The target is dihydroneopterin aldolase from Synergistaceae, an enzyme of folate biosynthesis. Its site combines a short helix, neighboring strands and two loops, and the binder is a 65-residue helical miniprotein.

Target: MLTTMTIKGIHFHAFHGALEVERELGQVLEIELSISYDVDPSSLDKDKMPPIMDASVYDIVQKVVMTTKFKAMEGLALEIARRIMLTYSVAELVSVVIRRRQLFIPGDVQSAEVEITVDREDLGEK

Starting binder: MTFDELTIKIFDEENKDLIAELKKWLDANIAKMSLKDLDEWFEEVRKIFTGPYQKAAEKAEKILN

Predicted starting complex, target first:
């Protein structure tokens, strides 16, 4: 059975970006992610623990976001996905969205986002 | 060098002192700020740097054209 866990609206003051101002001052990043994994319906007995704990996923995201400094949001998203897949062997697909509102754009723009979707095959290529 | 790379380089060089000054203020105050306070503060940062970013882009365009 293919199951997807989604965590939305994760916010961090973090130091990623192509501009020095972004890496020195940081910005508030919003992160959304989904993890698709295969689970045997028989393993979902009322007494069984969840295959993936949402709190543990959050801790992975926080650690990656708060201990790294990527120039490209795509790089940050990939590292998050990579760490999730290294931690949970059952994970088949990870999608990571990184949303920014601190945009140096003169127009009326609410936000910009980068979304990446990663499977096991993507991570096997180095 | 691409237009974007040159724009970013000009922006970073021209605003390095202001960025450092804002960082000093942020470091002194961040422990008292919620994420909402930070979001509002970064809205002010956006207003400060949007014009300078456009100016850096104009300079990069003149250099590459």
């Amino acid at each position: 059975m293919l199951t997807t866990m989604t965590i939305k609206g994760i916010h961090f003051h973090a130091f990623h970006g192509a501009l020095e101002v972004e890496r020195e001052l940081g910005q508030v990043l919003e992160i959304e992610l989904s993890i698709s994994y295969d689970v045997d319906p028989s393993s979902l007995d009322k007494d069984k623990m969840p295959p993936i704990m949402d709190a543990s996923v959050y801790d992975i995201v926080q650690k990656v976001v708060m201990t790294t400094k990527f120039k490209a949001m795509e790089g940050l998203a990939l590292e998050i996905a990579r760490r999730i897949m290294l931690t949970y062997s059952v994970a088949e697909l990870v999608s990571v969205v990184i949303r920014r509102r601190q945009l140096f754009i003169p127009g009326d723009v609410q936000s910009a986002e980068v979304e990446i979707t990663v499977d096991r095959e993507d991570l096997g290529e180095k | 060098m691409t237009f974007d790379e040159l724009t970013i380089k000009i922006f970073d060089e021209e605003n390095k002192d202001l960025i450092a000054e804002l960082k000093k203020w942020l470091d002194a105050n961040i422990a008292k700020m919620s994420l909402k306070d930070l979001d509002e503060w970064f809205e002010e940062v956006r207003k400060i740097f949007t014009g300078p970013y456009q100016k850096a882009a104009e300079k990069a365009e003149k250099i590459l054209n």

All structures and outcomes here are predicted by computation, not measured in experiments. Each mutant is made from, and compared with, the best design so far, called the incumbent.

## Positions 8 and 50

What happens with I8Q in helix 1 and T50Y in helix 2? The mutant is expected to be a much weaker binder. Originally, I8 rests against target A18 and L19, and T50 against target I105 and P106. The mutant cannot be placed reliably on the target, so its contacts offer no explanation.

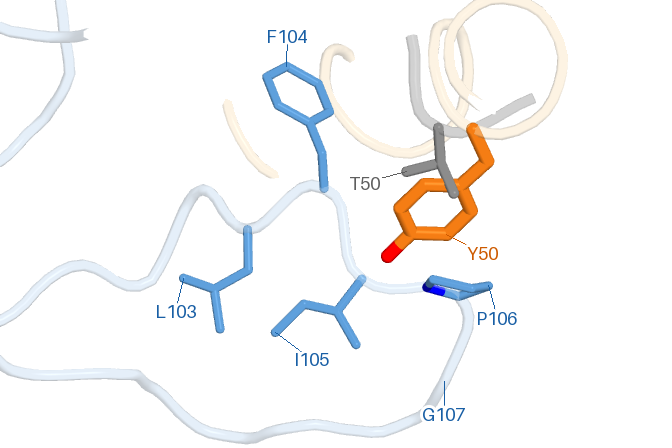
T50Y is shown near target F104, I105 and P106, with the old side chain gray, the new one orange and target residues blue. Throughout, dashed lines are the polar contacts of just the one model drawn; the discussion ignores those that don't recur across predictions.

## Positions 26 and 54

How do L26F in helix 1 and Q54M in helix 2 fare? They underperform in silico. M54 still meets target P106, but F26 trades target L25 for H13. The binder also loses W41's contact with target L25 and D39's salt bridge to target R101, suggesting that the larger ring unsettles its neighbors.

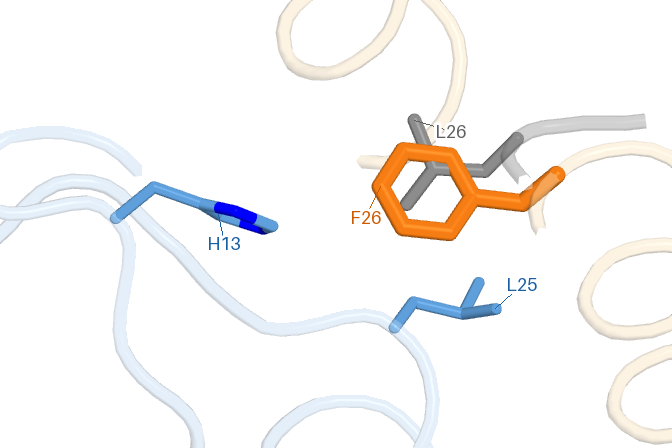
L26F is shown with target H13 and L25.

## Positions 38 and 54

What follows from L38Y and Q54E, both in helix 2? A weaker binder is expected. E54 stays on target P106, while Y38 adds hydrogen bonds to target H13 and the backbone of L25, G26 and Q27. However, binder F42 loses target H13, L25 and V28, so the new bonds may come at the cost of existing packing.

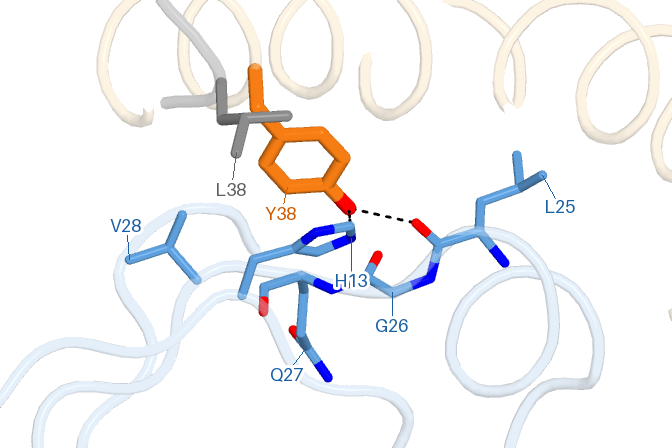
L38Y is shown with target H13, L25, G26, Q27 and V28.

## Positions 8, 30, 50 and 53

What about I8D and I30S in helix 1, with T50M and Y53L in helix 2? This mutant underperforms in silico. D8 loses target A18, and S30 gives up a faint contact with target H13. M50 adds target F104 and L53 retains target L19 and F104, but binder Q54 leaves target P106. Placing a charge beside nonpolar L19 is one plausible cost.

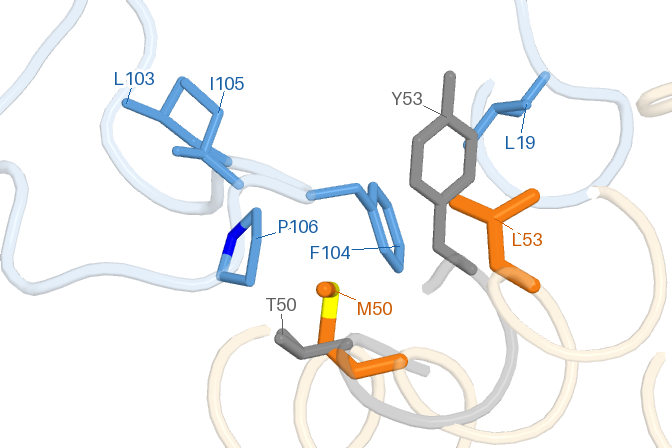
T50M and Y53L are shown with target L19, F104, I105 and P106.

## Position 22

What does L22I do in helix 1? It outperforms the starting design in silico and becomes the incumbent. Both isomers touch target L25. Elsewhere, binder L35 gains target F12 and H13, and binder D39 gains target V28, while binder F42 loses target H13, L25 and V28. Branching closer to the backbone may adjust how the helices sit.

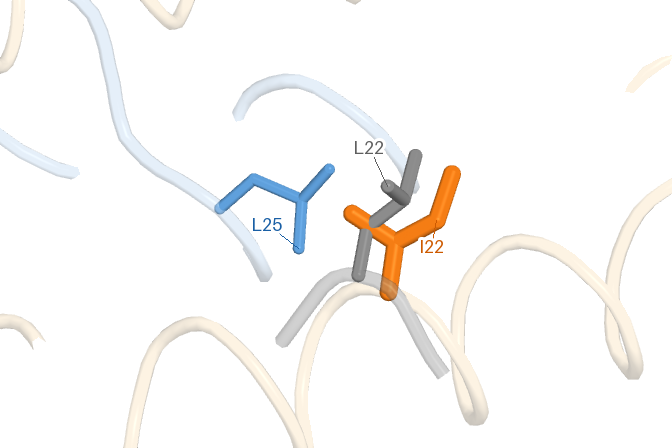
L22I is shown with target L25.

## Positions 30 and 42

How do I30K in helix 1 and F42G in helix 2 compare? The pair is expected to make a stronger binder and is carried forward. I30 only grazed target H13, whereas K30 lies against both H13 and F15. G42 abandons the ring's contacts with target G26, Q27 and F104 and just brushes Q102, while binder V45 gains target Q102 and binder T50 gains target F104. Longer reach or less crowding could be responsible.

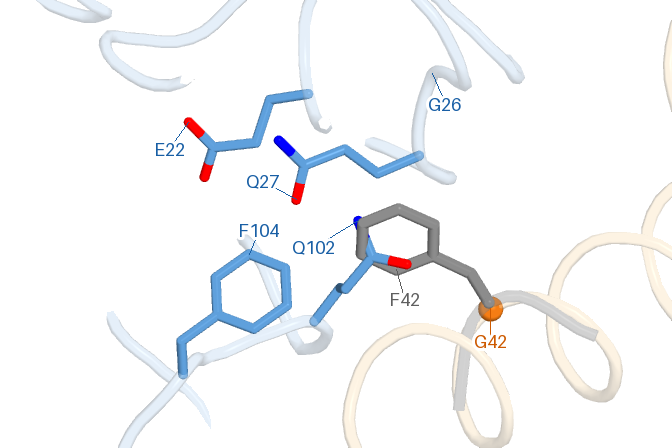
F42G is shown with target G26, Q27, Q102 and F104.

## Positions 12, 22, 23 and 39

What results from D12R, I22V and K23R in helix 1, plus D39E in helix 2? The mutant underperforms badly in silico. R12 removes the repulsion with target E20 but forfeits the hydrogen bond to its backbone. V22 keeps target L25, and R23 forms a salt bridge with target E24, while E39 loses the one with target R101. Better charge matching along helix 1 apparently cannot offset the other changes.

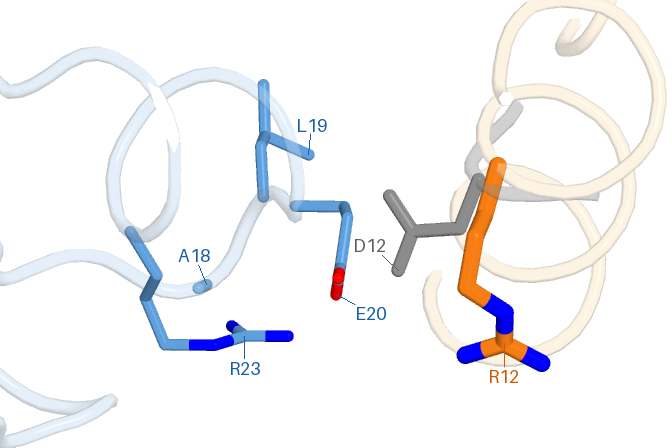
D12R is shown with target A18, L19, E20 and R23.

## Positions 11 and 46

How does the binder respond to F11Y in helix 1 and R46W in helix 2? It is expected to bind more weakly. Y11 keeps target L19 but loses V21. W46 leaves target L103 for V21, E22, Q102 and F104, and binder V45 loses target L25 and Q102. The bulky indole may displace useful contacts.

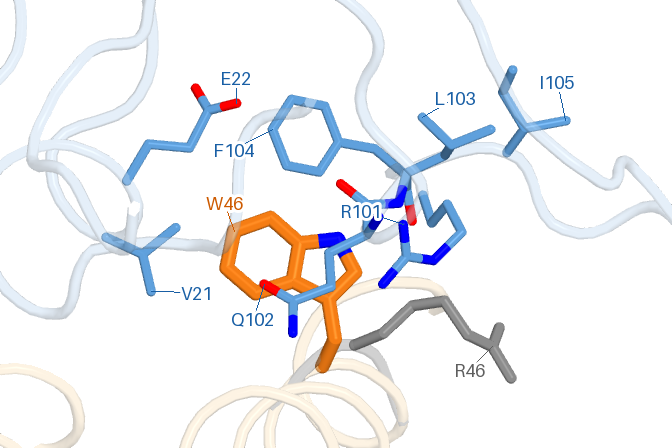
R46W is shown with target V21, E22, Q102, L103 and F104.

## Positions 11, 16, 30 and 45

What is the effect of F11L, K16H and K30H in helix 1, with V45E in helix 2? A far weaker binder is expected. H16 gains a hydrogen bond to target E20, but L11 loses target V21 and H30 loses target F15. E45 gives up target L25, Q102 and F104, and binder T50 detaches from the target's F104–P106 loop. A carboxylate probably suits valine's largely nonpolar surroundings poorly.

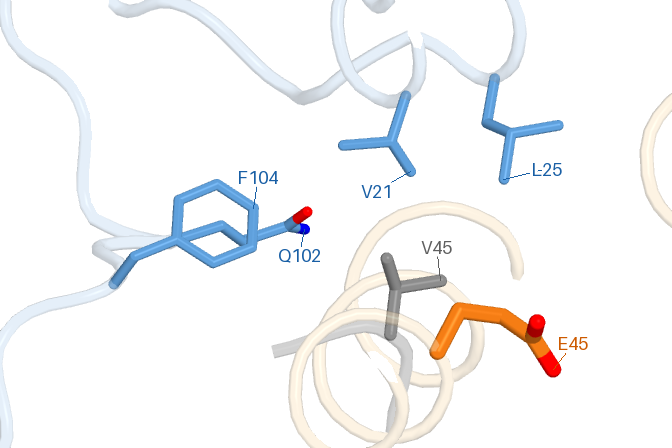
V45E is shown with target V21, L25, Q102 and F104.

## Position 51

What does G51E do in helix 2? Performance in silico is essentially unchanged, so the incumbent stays. Glutamate generally favors helices more than glycine does, but neither makes lasting contact with the target here.

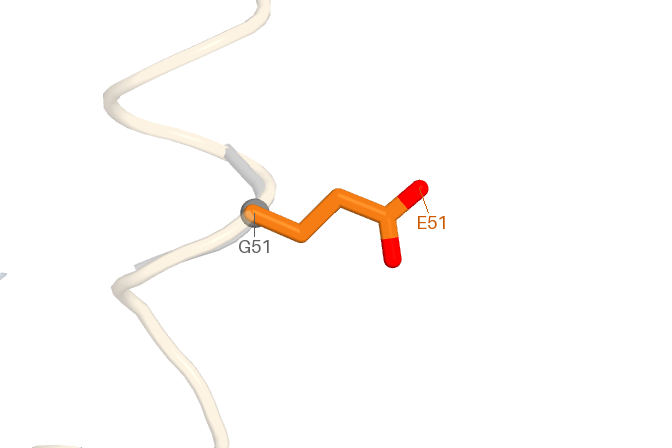
G51E is shown with no target residue near enough to draw.

## Positions 30, 37, 41 and 51

How does K30M in helix 1 fare with D37E, W41F and G51E in helix 2? The mutant outperforms the incumbent in silico, and all four substitutions are kept. M30 retains target F15 but releases H13, F41 preserves the contact with target L25, and E37 and E51 stay off the interface. Uncharged methionine may suit the F15 ring, though the contacts do not clearly explain the gain.

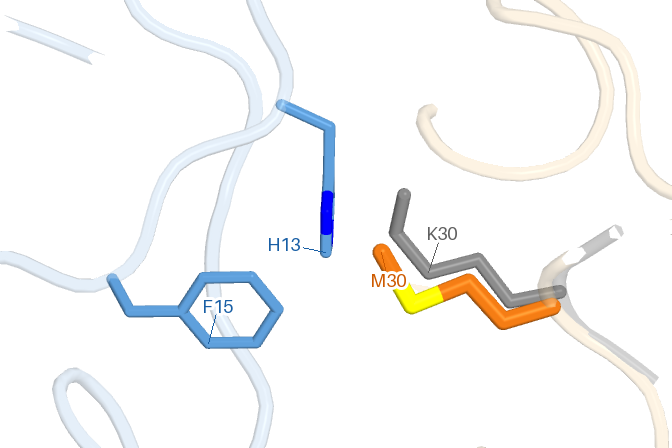
K30M is shown with target H13 and F15.

## Positions 45, 46, 49 and 54

What comes of V45S, R46Y, F49Y and Q54L, all in helix 2? They underperform by a wide margin in silico. Y49 and L54 keep their partners, but S45 loses target L25, Q102 and F104, and Y46 moves from target L103 to E22, G26, Q102 and F104. Binder F41 also loses target L25, and binder T50 loses target F104 and I105. Again, a polar residue at 45 accompanies eroded nonpolar packing.

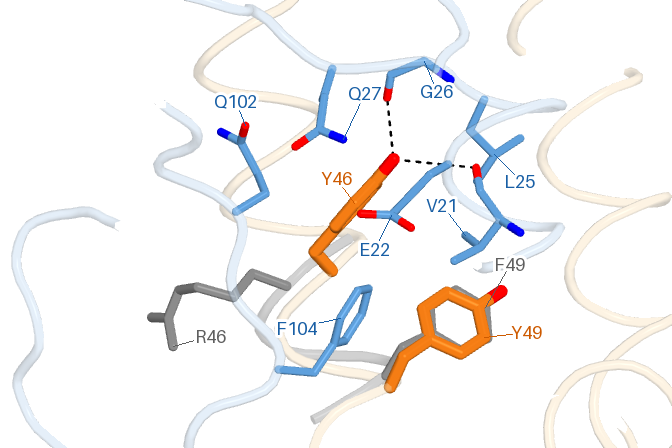
R46Y and F49Y are shown with target V21, E22, G26, Q102 and F104.

## Position 39

How does D39W in helix 2 compare? It runs level with the incumbent in silico and is not kept. Tryptophan gives up the salt bridge to target R101, yet lies against target V28, R101 and Q102, with a backbone hydrogen bond to Q102. These contacts may compensate for the lost charge pair.

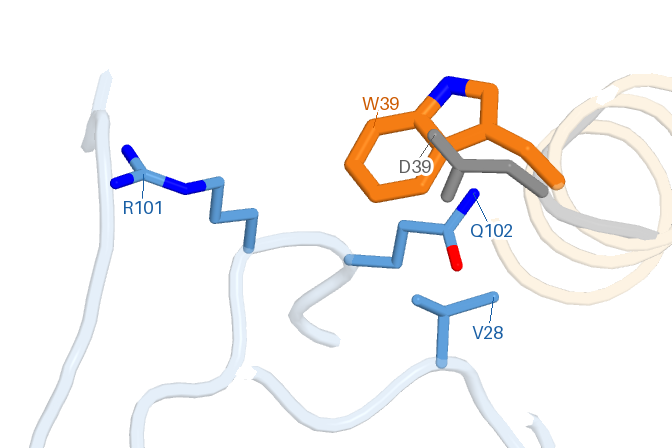
D39W is shown with target V28, R101 and Q102.

## Positions 8, 11, 46 and 54

What happens when I8V and F11Y in helix 1 join R46K and Q54E in helix 2? The mutant is expected to be a much weaker binder. V8 loses target A18, Y11 again loses target V21, and E54 stays on target P106. K46 only skims target L103 and its neighbors, while binder T50 and Y53 both lose target F104. Coverage of both target loops thins, which may explain the drop.

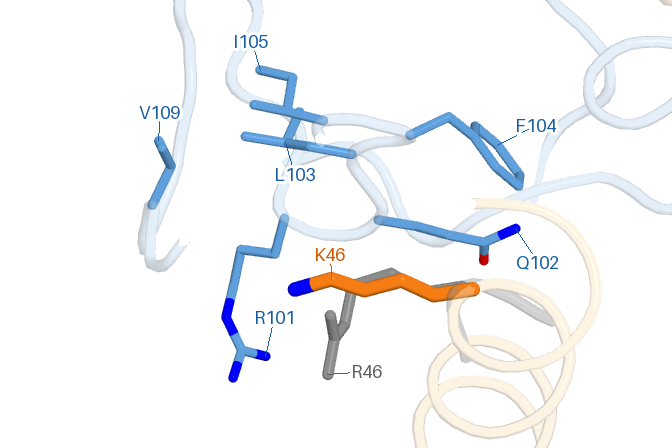
R46K is shown with target R101, Q102, L103, F104 and V109.

## Positions 23, 39, 46 and 53

What about K23L in helix 1, with D39N, R46E and Y53N in helix 2? This set underperforms severely in silico. The original residues engage target E24 and L25, V28 and R101, L103, and L19 and F104, respectively. No trustworthy arrangement of the complex emerges, so the cause remains unresolved.

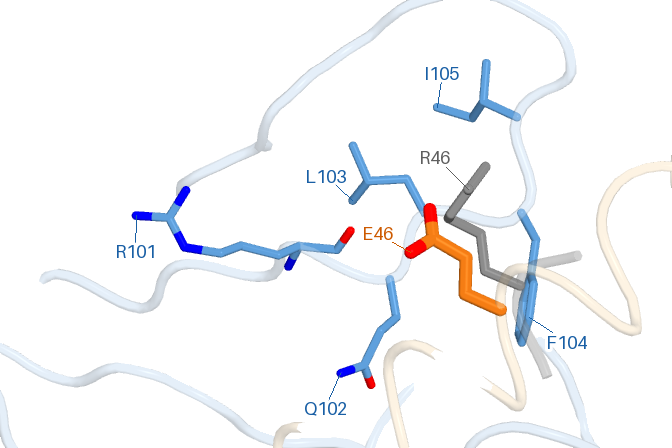
R46E is shown with target R101, Q102, L103 and F104.

## Positions 7 and 46

How do T7L in helix 1 and R46K in helix 2 fare? The mutant is expected to bind about as well as the incumbent, which stays. Position 7 remains off the interface, and K46 keeps target L103 while adding Q102. This suggests that R46K alone does not account for the earlier large drop.

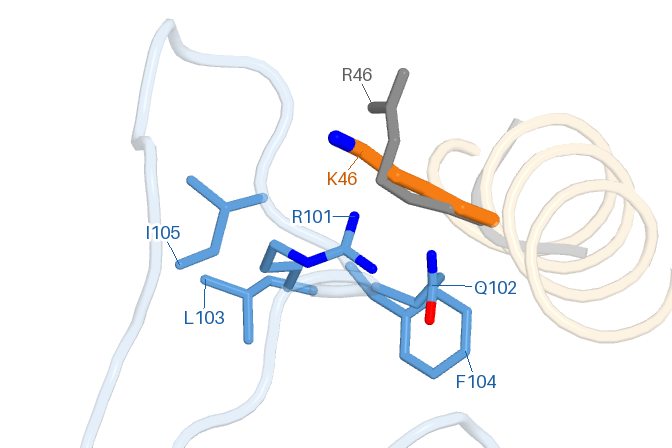
R46K is shown with target Q102, L103 and F104.

## What the target wants

The best design carries L22I, I30M, D37E, W41F, F42G and G51E. It far outperforms the starting binder in silico, and its interface is predicted with confidence.

Final binder: MTFDELTIKIFDEENKDLIAEIKKWLDANMAKMSLKELDEFGEEVRKIFTEPYQKAAEKAEKILN

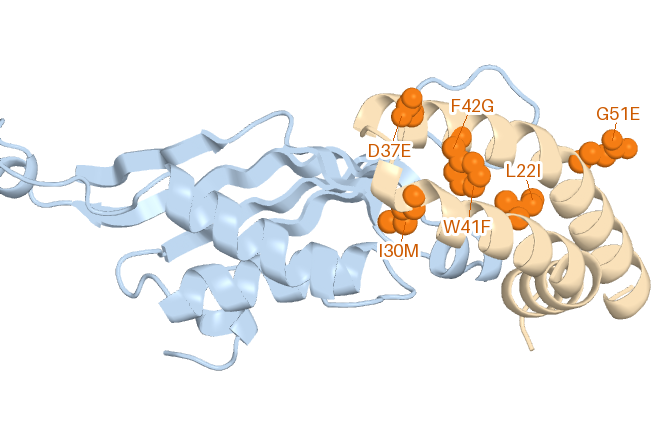
The final complex is shown with the target pale blue, the binder pale orange and side chains that differ from the start as orange spheres.

The predictions favor broad nonpolar coverage. Binder I8 and F11 cover target A18, L19 and V21, while binder I19, I22, L26, F41 and V45 surround target L25. Binder V45, F49, T50 and Y53 gather on target F104, with T50 and Q54 reaching target P106. A long, flexible side chain at binder position 30 reaches target F15, and position 42 needs no ring.

Among polar contacts, the favored design retains binder D12 against the backbone of target E20 and binder D39 against target R101, although tryptophan serves equally at 39. Arginine or lysine at binder position 46 can meet target L103.

The predictions disfavor mutants with polar residues at binder positions 8 or 45, replacements for F11, or rings at 26, 38 or 46, although each was tested only alongside other substitutions. Above all, they argue against buying new hydrogen bonds or salt bridges at the expense of nonpolar packing.